# Side-chain swaps at an antibody Fv interface with an Fe-S oxidoreductase

The target was an Fe-S oxidoreductase from Microbacteriaceae, possibly a single domain of it: MQLGTRWPFGAEPPVSVPASIRPAIADIEAGRADGAGRAWTLTWLEGRPIAELDDGTVVRESIVDLDGGDEDW

The starting antibody Fv, numbered sequentially along each chain, was: VH: QVQLVQSGAEVKKPGASVKVSCKASGYKGTYSQTNWVRQATGQGLEWMGWIHPRLNFVGYAQKFQGRVTMTRNTSISTAYMELSSLRSEDTAVYYCARDEPPNDDRDEEYWGQGTTVTVSS VL: QSVLTQPPSVSAAPGQKVTISCSGSSSNKKDAGGSWYQQLPGTAPKLLIYDNDKPASGIPDRFSGSKSGTSATLGITGLQTGDEADYYCGTSDTSQTSSEVFGGGTKLTVL

Predicted complex (target, then binder):
Amino acid sequence: MQLGTRWPFGAEPPVSVPASIRPAIADIEAGRADGAGRAWTLTWLEGRPIAELDDGTVVRESIVDLDGGDEDW
Amino acid sequence: QVQLVQSGAEVKKPGASVKVSCKASGYKGTYSQTNWVRQATGQGLEWMGWIHPRLNFVGYAQKFQGRVTMTRNTSISTAYMELSSLRSEDTAVYYCARDEPPNDDRDEEYWGQGTTVTVSS
Amino acid sequence: QSVLTQPPSVSAAPGQKVTISCSGSSSNKKDAGGSWYQQLPGTAPKLLIYDNDKPASGIPDRFSGSKSGTSATLGITGLQTGDEADYYCGTSDTSQTSSEVFGGGTKLTVL
Repeated sequence: MQLGTRWPFGAEPPVSVPASIRPAIADIEAGRADGAGRAWTLTWLEGRPIAELDDGTVVRESIVDLDGGDEDW
Repeated sequence: QVQLVQSGAEVKKPGASVKVSCKASGYKGTYSQTNWVRQATGQGLEWMGWIHPRLNFVGYAQKFQGRVTMTRNTSISTAYMELSSLRSEDTAVYYCARDEPPNDDRDEEYWGQGTTVTVSS
Repeated sequence: QSVLTQPPSVSAAPGQKVTISCSGSSSNKKDAGGSWYQQLPGTAPKLLIYDNDKPASGIPDRFSGSKSGTSATLGITGLQTGDEADYYCGTSDTSQTSSEVFGGGTKLTVL
């Protein structure tokens, strides 16, 4: 069963795909010559988007801890 | 051709565990998830959860949280579903299902033949 | 946790058209779209429709899907005796971890 949105490799991601992962998807597509006929699937894990190409490549958000400054220990 | 072959029927006592296997063969590409669905006799479909074939991601239906464990062995293309603390109401046919994105515009979905699990004292 | 409600049964004559409804509790978390499954007696379910209105591979054009608000509809035209089966709607919930929920099923009788 399809648990999330799917779209072809090289196509514009649907509006449901978060902006936070679109640049990484584009970078991967630019670096792949062998993507024709493949598809992305967007799923969600604990509120976070997971985009997966059907060759096993995974794109996730890069999350920077904004309060994780220099705590002295 | 893509095929999902499940392990054979099981008879269990209440309180035991059962582990059902689902072996995939013949697929032309990588796909993202194996889903597990059960169906008691004369009842509807009940989604249990999913596991990623390569990554350590699982999603369980809340009803089964704490009793279900989904695992895989990627080297033999096999997914597993283990249900513990079995009760009579766990008597059902258990299915695995996977999608395979084709080269064309249409998705394909494949289901195993089902595994009958009977829980009786 | 969504609840999908289907009529328990529908019937129609061969060659006729039938629709099967699926009503759900609305959730602002419906990003993945709805699905429809056919289960012939003694067999595993088969995907008919995904993403609200897209036919799965190998599904004849006489099967169609649509969605309006929280309601989904499966349409079957040119009914055949081989269409006699149980039909389930499904929907994905993507609010936390991606998951699926099924309707209670509708038995189609072709008389």

All structures and outcomes below reflect a computational prediction of the interface, and none was measured in a laboratory.

## The pocket around target M1 and the flanking loops

Heavy-chain Q33Y+F57G+D99R probably left the binder holding the target less tightly, as predicted against the template (the best design so far, here the starting Fv). In the template, heavy-chain D99 lay against target M1 and Q2, hydrogen-bonded to their backbone and formed a salt bridge with target R6. Heavy-chain F57 rested on target L45 and I50, while Q33 only grazed target L3, R6, T41 and T43. The mutant could not be placed reliably on the target. Charge reversal beside an arginine and loss of an aromatic ring were both plausible causes.

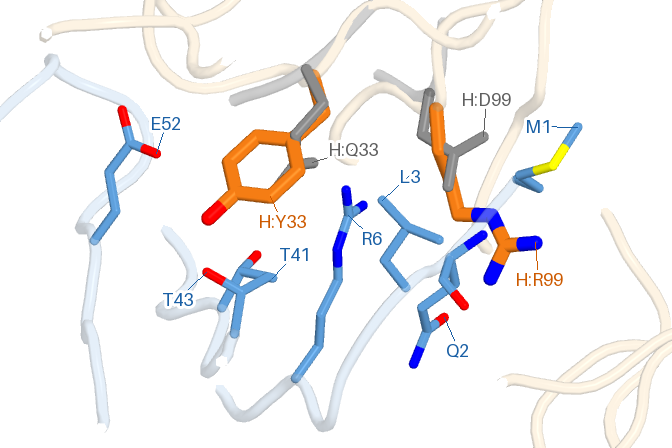
Heavy-chain Q33Y+D99R is overlaid on the template's pose near target M1, Q2, L3, R6 and T43, with old side chains in gray, new ones in orange and target residues in blue. Dashes in these pictures mark polar contacts in a single prediction; the description keeps to bonds found in a majority of the models.

Relative to the template, light-chain Y50L+T94Y+T97W was predicted to bind worse. Light-chain T94 had leaned on target W44, and T97 had touched target L45 and hydrogen-bonded to the backbone of target E46. Light-chain Y50, in the framework, scarcely reached target Q2. No dependable pose emerged. Large rings may have crowded CDR-L3 where small threonines had fitted, although no swap was isolated.

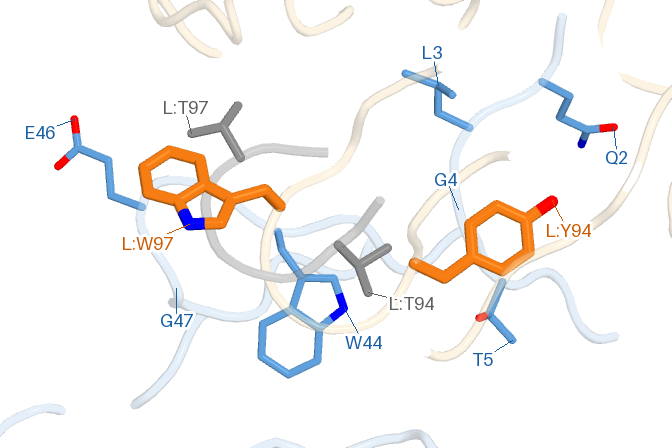
Light-chain T94Y+T97W is shown with target residues including W44, E46 and G47.

Carrying heavy-chain N35D+P102K+N103D, the binder was expected to bind worse than the template. Heavy-chain N35 had contacted target M1, whereas P102 and N103 in CDR-H3 had no lasting contact with the target. The new contacts were uncertain, but a carboxylate beside a methionine side chain could have been costly, since burying a charge strips it of water.

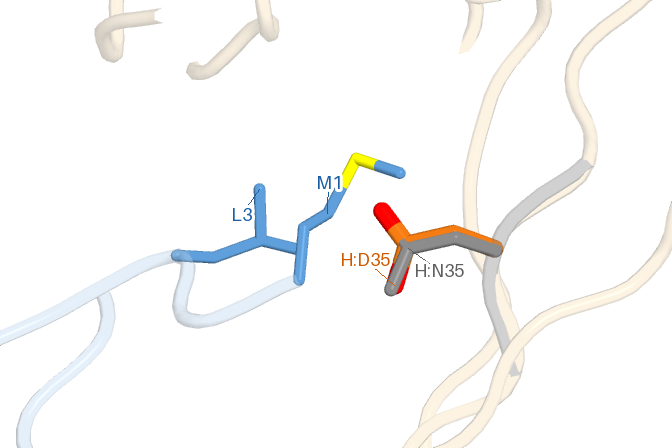
Heavy-chain N35D is superimposed on the template's pose beside target M1 and L3.

Heavy-chain N35D with light-chain Y50F probably loosened binding, according to the prediction. This mutant again put a charge at a position touching target M1, and it removed a hydroxyl from the tyrosine near target Q2. Its placement was unresolved. The recurrence of N35D cast suspicion on the aspartate without proving it responsible.

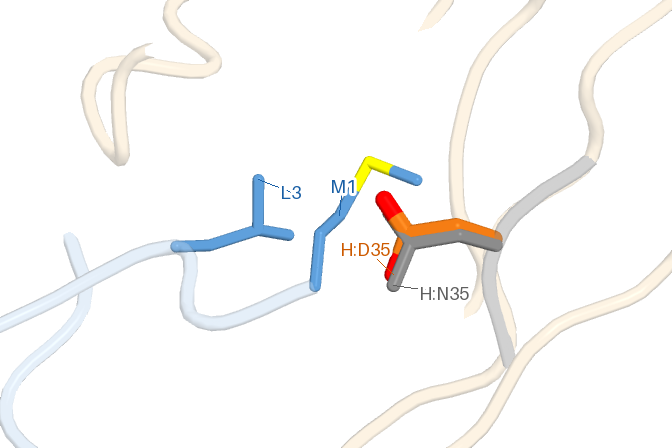
Heavy-chain N35D from this mutant is drawn on the template's pose with target M1 and L3.

Compared with the template, light-chain S99F was modelled as a weaker binder. The CDR-L3 serine had only brushed target L3, and the phenylalanine mutant had no trustworthy pose. A ring can pair well with leucine, so the result suggested that this position lacked room for one or that the loop's shape depended on serine.

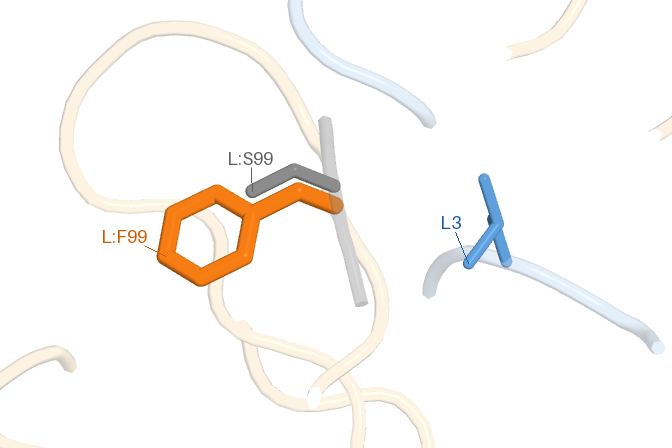
Light-chain S99F is shown next to target L3.

With heavy-chain N35Q+F57W and light-chain S95L, the binder fell below the template in predicted binding. Heavy-chain N35 had met target M1, heavy-chain F57 had covered target L45 and I50, and light-chain S95 had skimmed target G47. Every swap added bulk, so crowding was possible, but the modelled complex was too uncertain to show where.

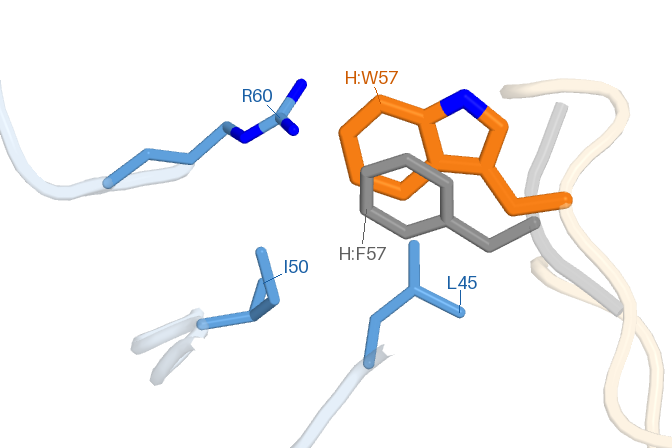
Heavy-chain F57W is laid over the template's pose near target L45, I50 and R60.

Heavy-chain L55I+D99W most likely weakened the binder's computed hold on the target. L55I was a conservative change at a marginal contact with target V58. D99W removed the carboxylate that had engaged target R6 and the backbone of target M1 and Q2. It was therefore the likelier cause, though no reliable pose was available to confirm this.

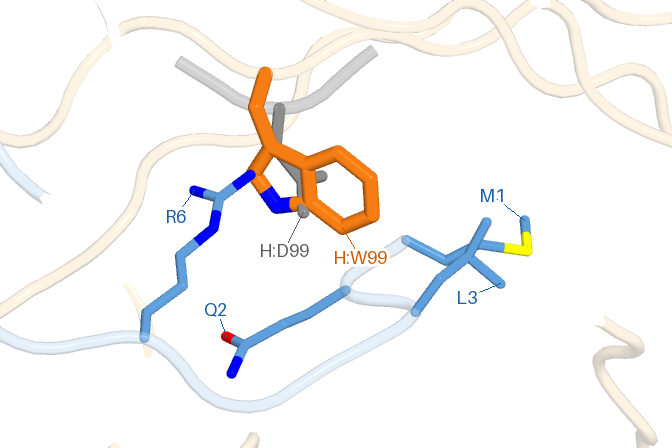
Heavy-chain D99W is overlaid on the template's pose among target M1, Q2, L3 and R6.

Against the template, heavy-chain N35I with light-chain S92M was predicted to bind less well. The asparagine had bordered target M1, and the serine had lightly touched target Q2 and L3. The mutant's contacts could not be established. Making both positions more hydrophobic did not help, despite the nonpolar target side chains nearby.

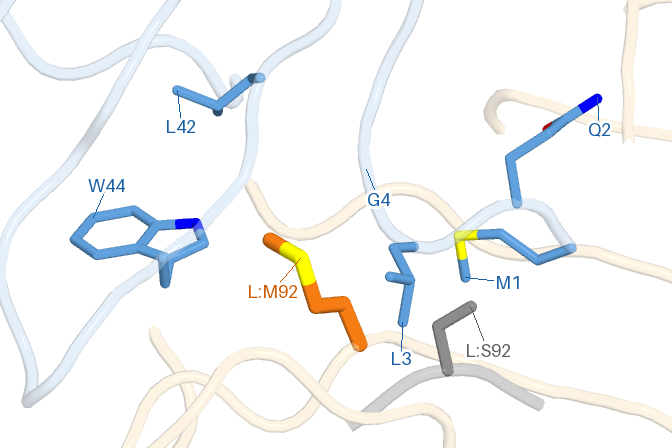
Light-chain S92M is shown with target M1, Q2, L3, G4, L42 and W44.

Bearing light-chain Y50D, the binder was expected to bind more weakly than the template. The tyrosine's faint contact with target Q2 did not explain this, and the mutant yielded no convincing pose. An indirect role in supporting neighbouring loops was possible, and would also fit the earlier mutants with leucine or phenylalanine here.

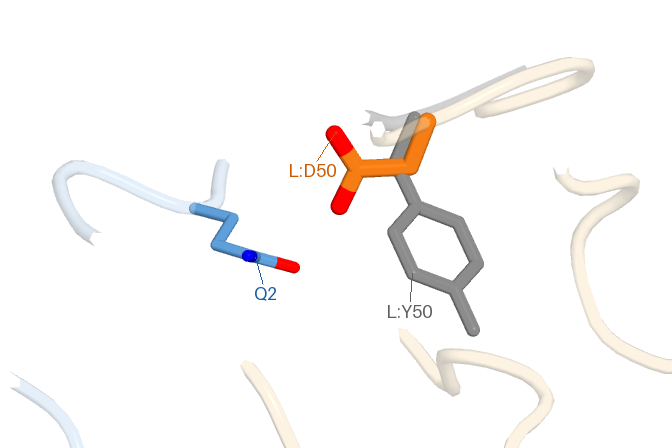
Light-chain Y50D is placed on the template's pose beside target Q2.

Heavy-chain D99Q probably left the binder less tightly attached in the prediction. Glutamine could still form hydrogen bonds, but it was longer than aspartate and could not make the salt bridge to target R6. Although its new contacts were undetermined, this single swap suggested that the site by target M1 and Q2 preferred a short, acidic side chain, consistent with the arginine and tryptophan mutants. The starting Fv remained the template.

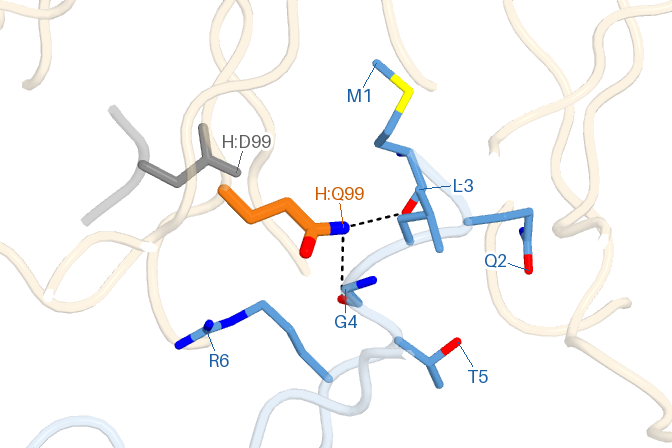
Heavy-chain D99Q is shown alongside target residues M1 through R6.

## The target's strands and their edges

Relative to the template, heavy-chain Q33F was predicted to bind better. Where glutamine had made only glancing contacts, the CDR-H1 phenylalanine settled against target L3 and T43. Elsewhere, heavy-chain R54 gained a hydrogen bond to the backbone of target G56, and light-chain S98 came to lie against target L3 and hydrogen-bond to its backbone. The ring plausibly filled a loose spot over the leucine and the threonine's methyl group, seating both chains more closely. This mutant became the template.

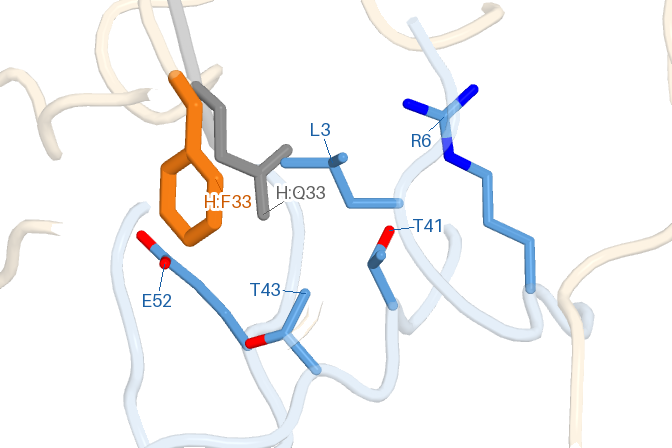
Heavy-chain Q33F is shown with target L3, R6, T41, T43 and E52.

Carrying heavy-chain P101Y and light-chain K30E+A32L, the binder was modelled as binding better than the template. Heavy-chain P101 had by then only grazed target D54, whereas tyrosine lay against target R6, a common pairing of ring and arginine. Light-chain K30 had scarcely reached target S16. Glutamate rested against it and hydrogen-bonded to target T5, S16 and W44, as well as to the T5 backbone, probably because a carboxylate accepts bonds from such donors and lysine cannot. Light-chain A32 had touched target Q2 and G4, and leucine touched G4 and T5.

Heavy-chain R54 also gained contact with target G56, as did light-chain K29 with target W44. Heavy-chain D99 lost its hydrogen bond to target Q2, and heavy-chain D107 its salt bridge to target R6. The net gain could not be assigned to any one swap, and all three were carried forward.

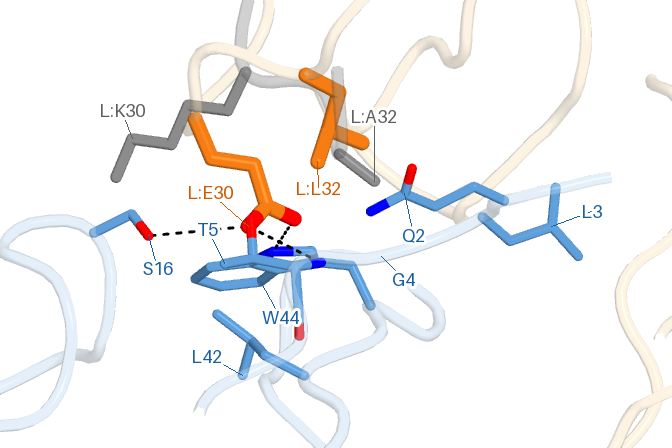
Light-chain K30E+A32L is shown with target residues including G4, T5, S16 and W44.

Heavy-chain F33S+D99L probably left the binder gripping the target far less tightly, by the prediction. Serine removed the ring over target L3 and T43, and the leucine side chain could not replace aspartate's hydrogen bond to the backbone of target M1. The mutant had no credible pose. Earlier single swaps suggested that both changes contributed to the large loss, and the template was kept.

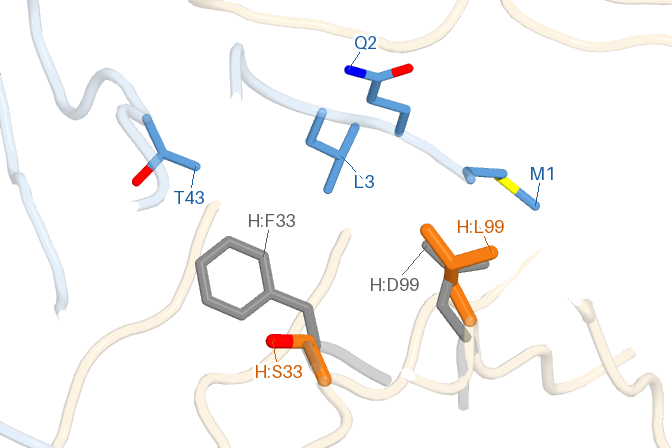
Heavy-chain F33S+D99L is superimposed on the template's pose near target M1, Q2, L3 and T43.

Compared with the template, heavy-chain Y31F+N103F was expected to bind better. Heavy-chain Y31 had lain against target E52 and D54, while phenylalanine lay against T41 and E52. Heavy-chain N103 had lacked a stable partner, but its replacement reached target G37. Heavy-chain D99 recovered its hydrogen bond to the backbone of target Q2, and heavy-chain R54 lost its packing against target G56 while keeping the hydrogen bond. Shedding the hydroxyl may have let one ring sit better on the strands, and the other may have extended the interface. Their effects were not separated, and both entered the template.

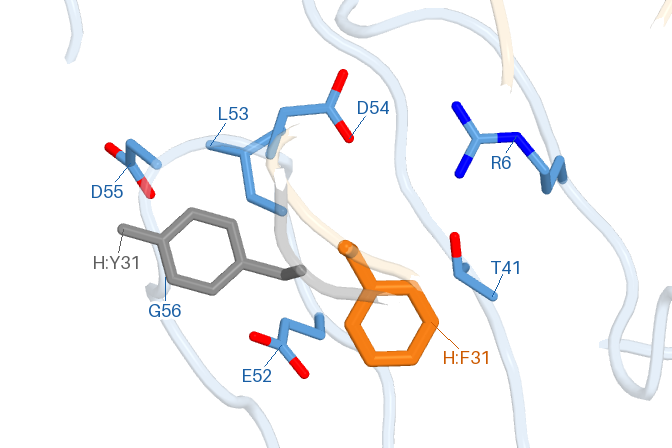
Heavy-chain Y31F is shown with target residues including T41, E52 and D54.

With heavy-chain H52Y+R54S+E100Y, the binder was predicted to bind worse than the template. Heavy-chain H52 had hydrogen-bonded to target E52, whereas tyrosine bonded to target T41 and rested against both residues. Heavy-chain R54 had formed a salt bridge with target E52 and a hydrogen bond to the backbone of target G56, but serine offered only a hydrogen bond to E52. Heavy-chain position 100 made no persistent contact before or after.

Within the heavy chain, F31 shifted from target T41 to D54, L55 met target V58 and F103 met target R38. However, F57 left target L45, and D99 lost its hydrogen bond to target M1. The added packing apparently did not offset these losses and the weaker charge pairing at target E52. The swaps were not retained.

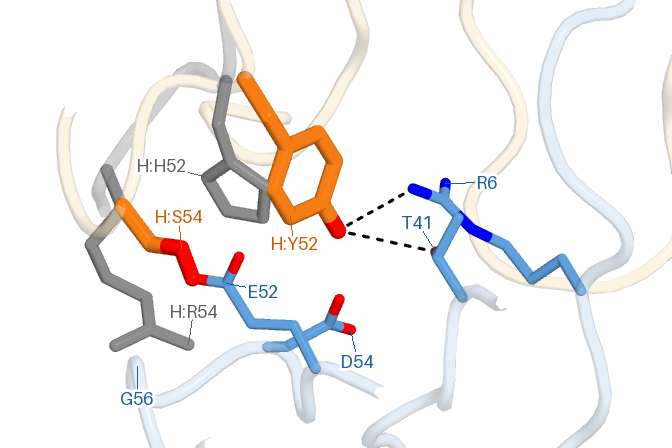
Heavy-chain H52Y+R54S is shown near target T41, E52, D54 and G56, with the template laid onto the mutant's pose.

## The interface as a whole

The best design combined heavy-chain Y31F+Q33F+P101Y+N103F with light-chain K30E+A32L. It was predicted to bind far better than the starting Fv, and its interface was modelled with moderate confidence.

Its sequence was: VH: QVQLVQSGAEVKKPGASVKVSCKASGYKGTFSFTNWVRQATGQGLEWMGWIHPRLNFVGYAQKFQGRVTMTRNTSISTAYMELSSLRSEDTAVYYCARDEYPFDDRDEEYWGQGTTVTVSS VL: QSVLTQPPSVSAAPGQKVTISCSGSSSNKEDLGGSWYQQLPGTAPKLLIYDNDKPASGIPDRFSGSKSGTSATLGITGLQTGDEADYYCGTSDTSQTSSEVFGGGTKLTVL

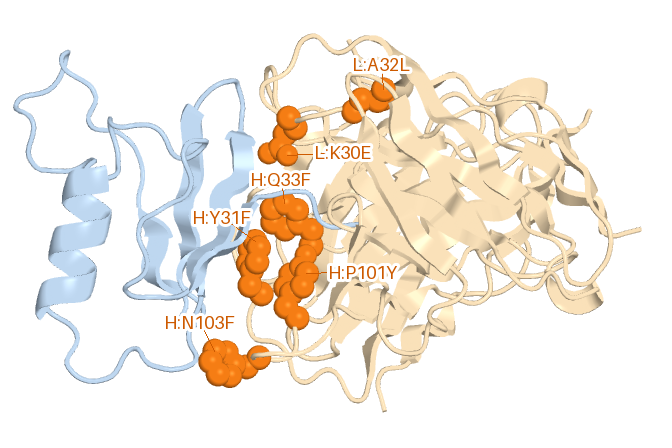
The whole final complex is shown with the target in pale blue, the binder in pale orange and side chains that differ from the start as orange spheres.

The predictions favored a binder that enclosed target M1 between heavy-chain N35, V37, D99, E109 and W111 and light-chain E100 and F102, with a short acid at heavy-chain 99 bonding to the target backbone. They also favored aromatic side chains across the strands. Heavy-chain F33 on target L3 and T43 had the clearest support, while F31, Y101 and the loop-contacting F103 were supported only in combinations. Heavy-chain W50 and F57 covered the hydrophobic patch of target L3, L45 and I50.

The preferred polar partners were heavy-chain H52 and R54 at target E52 and, again as part of a combination, light-chain E30 at target T5. Polar light-chain residues T94, Q96, T97 and S98 followed the target from W44 to G47, largely through hydrogen bonds to its backbone.

On the evidence of single swaps, the predictions disfavored losing the acid at heavy-chain 99, a bulky ring at light-chain 99 and aspartate at light-chain 50. Less directly, they argued against replacing heavy-chain N35 or F57, enlarging other CDR-L3 side chains, or giving up the salt bridge to target E52.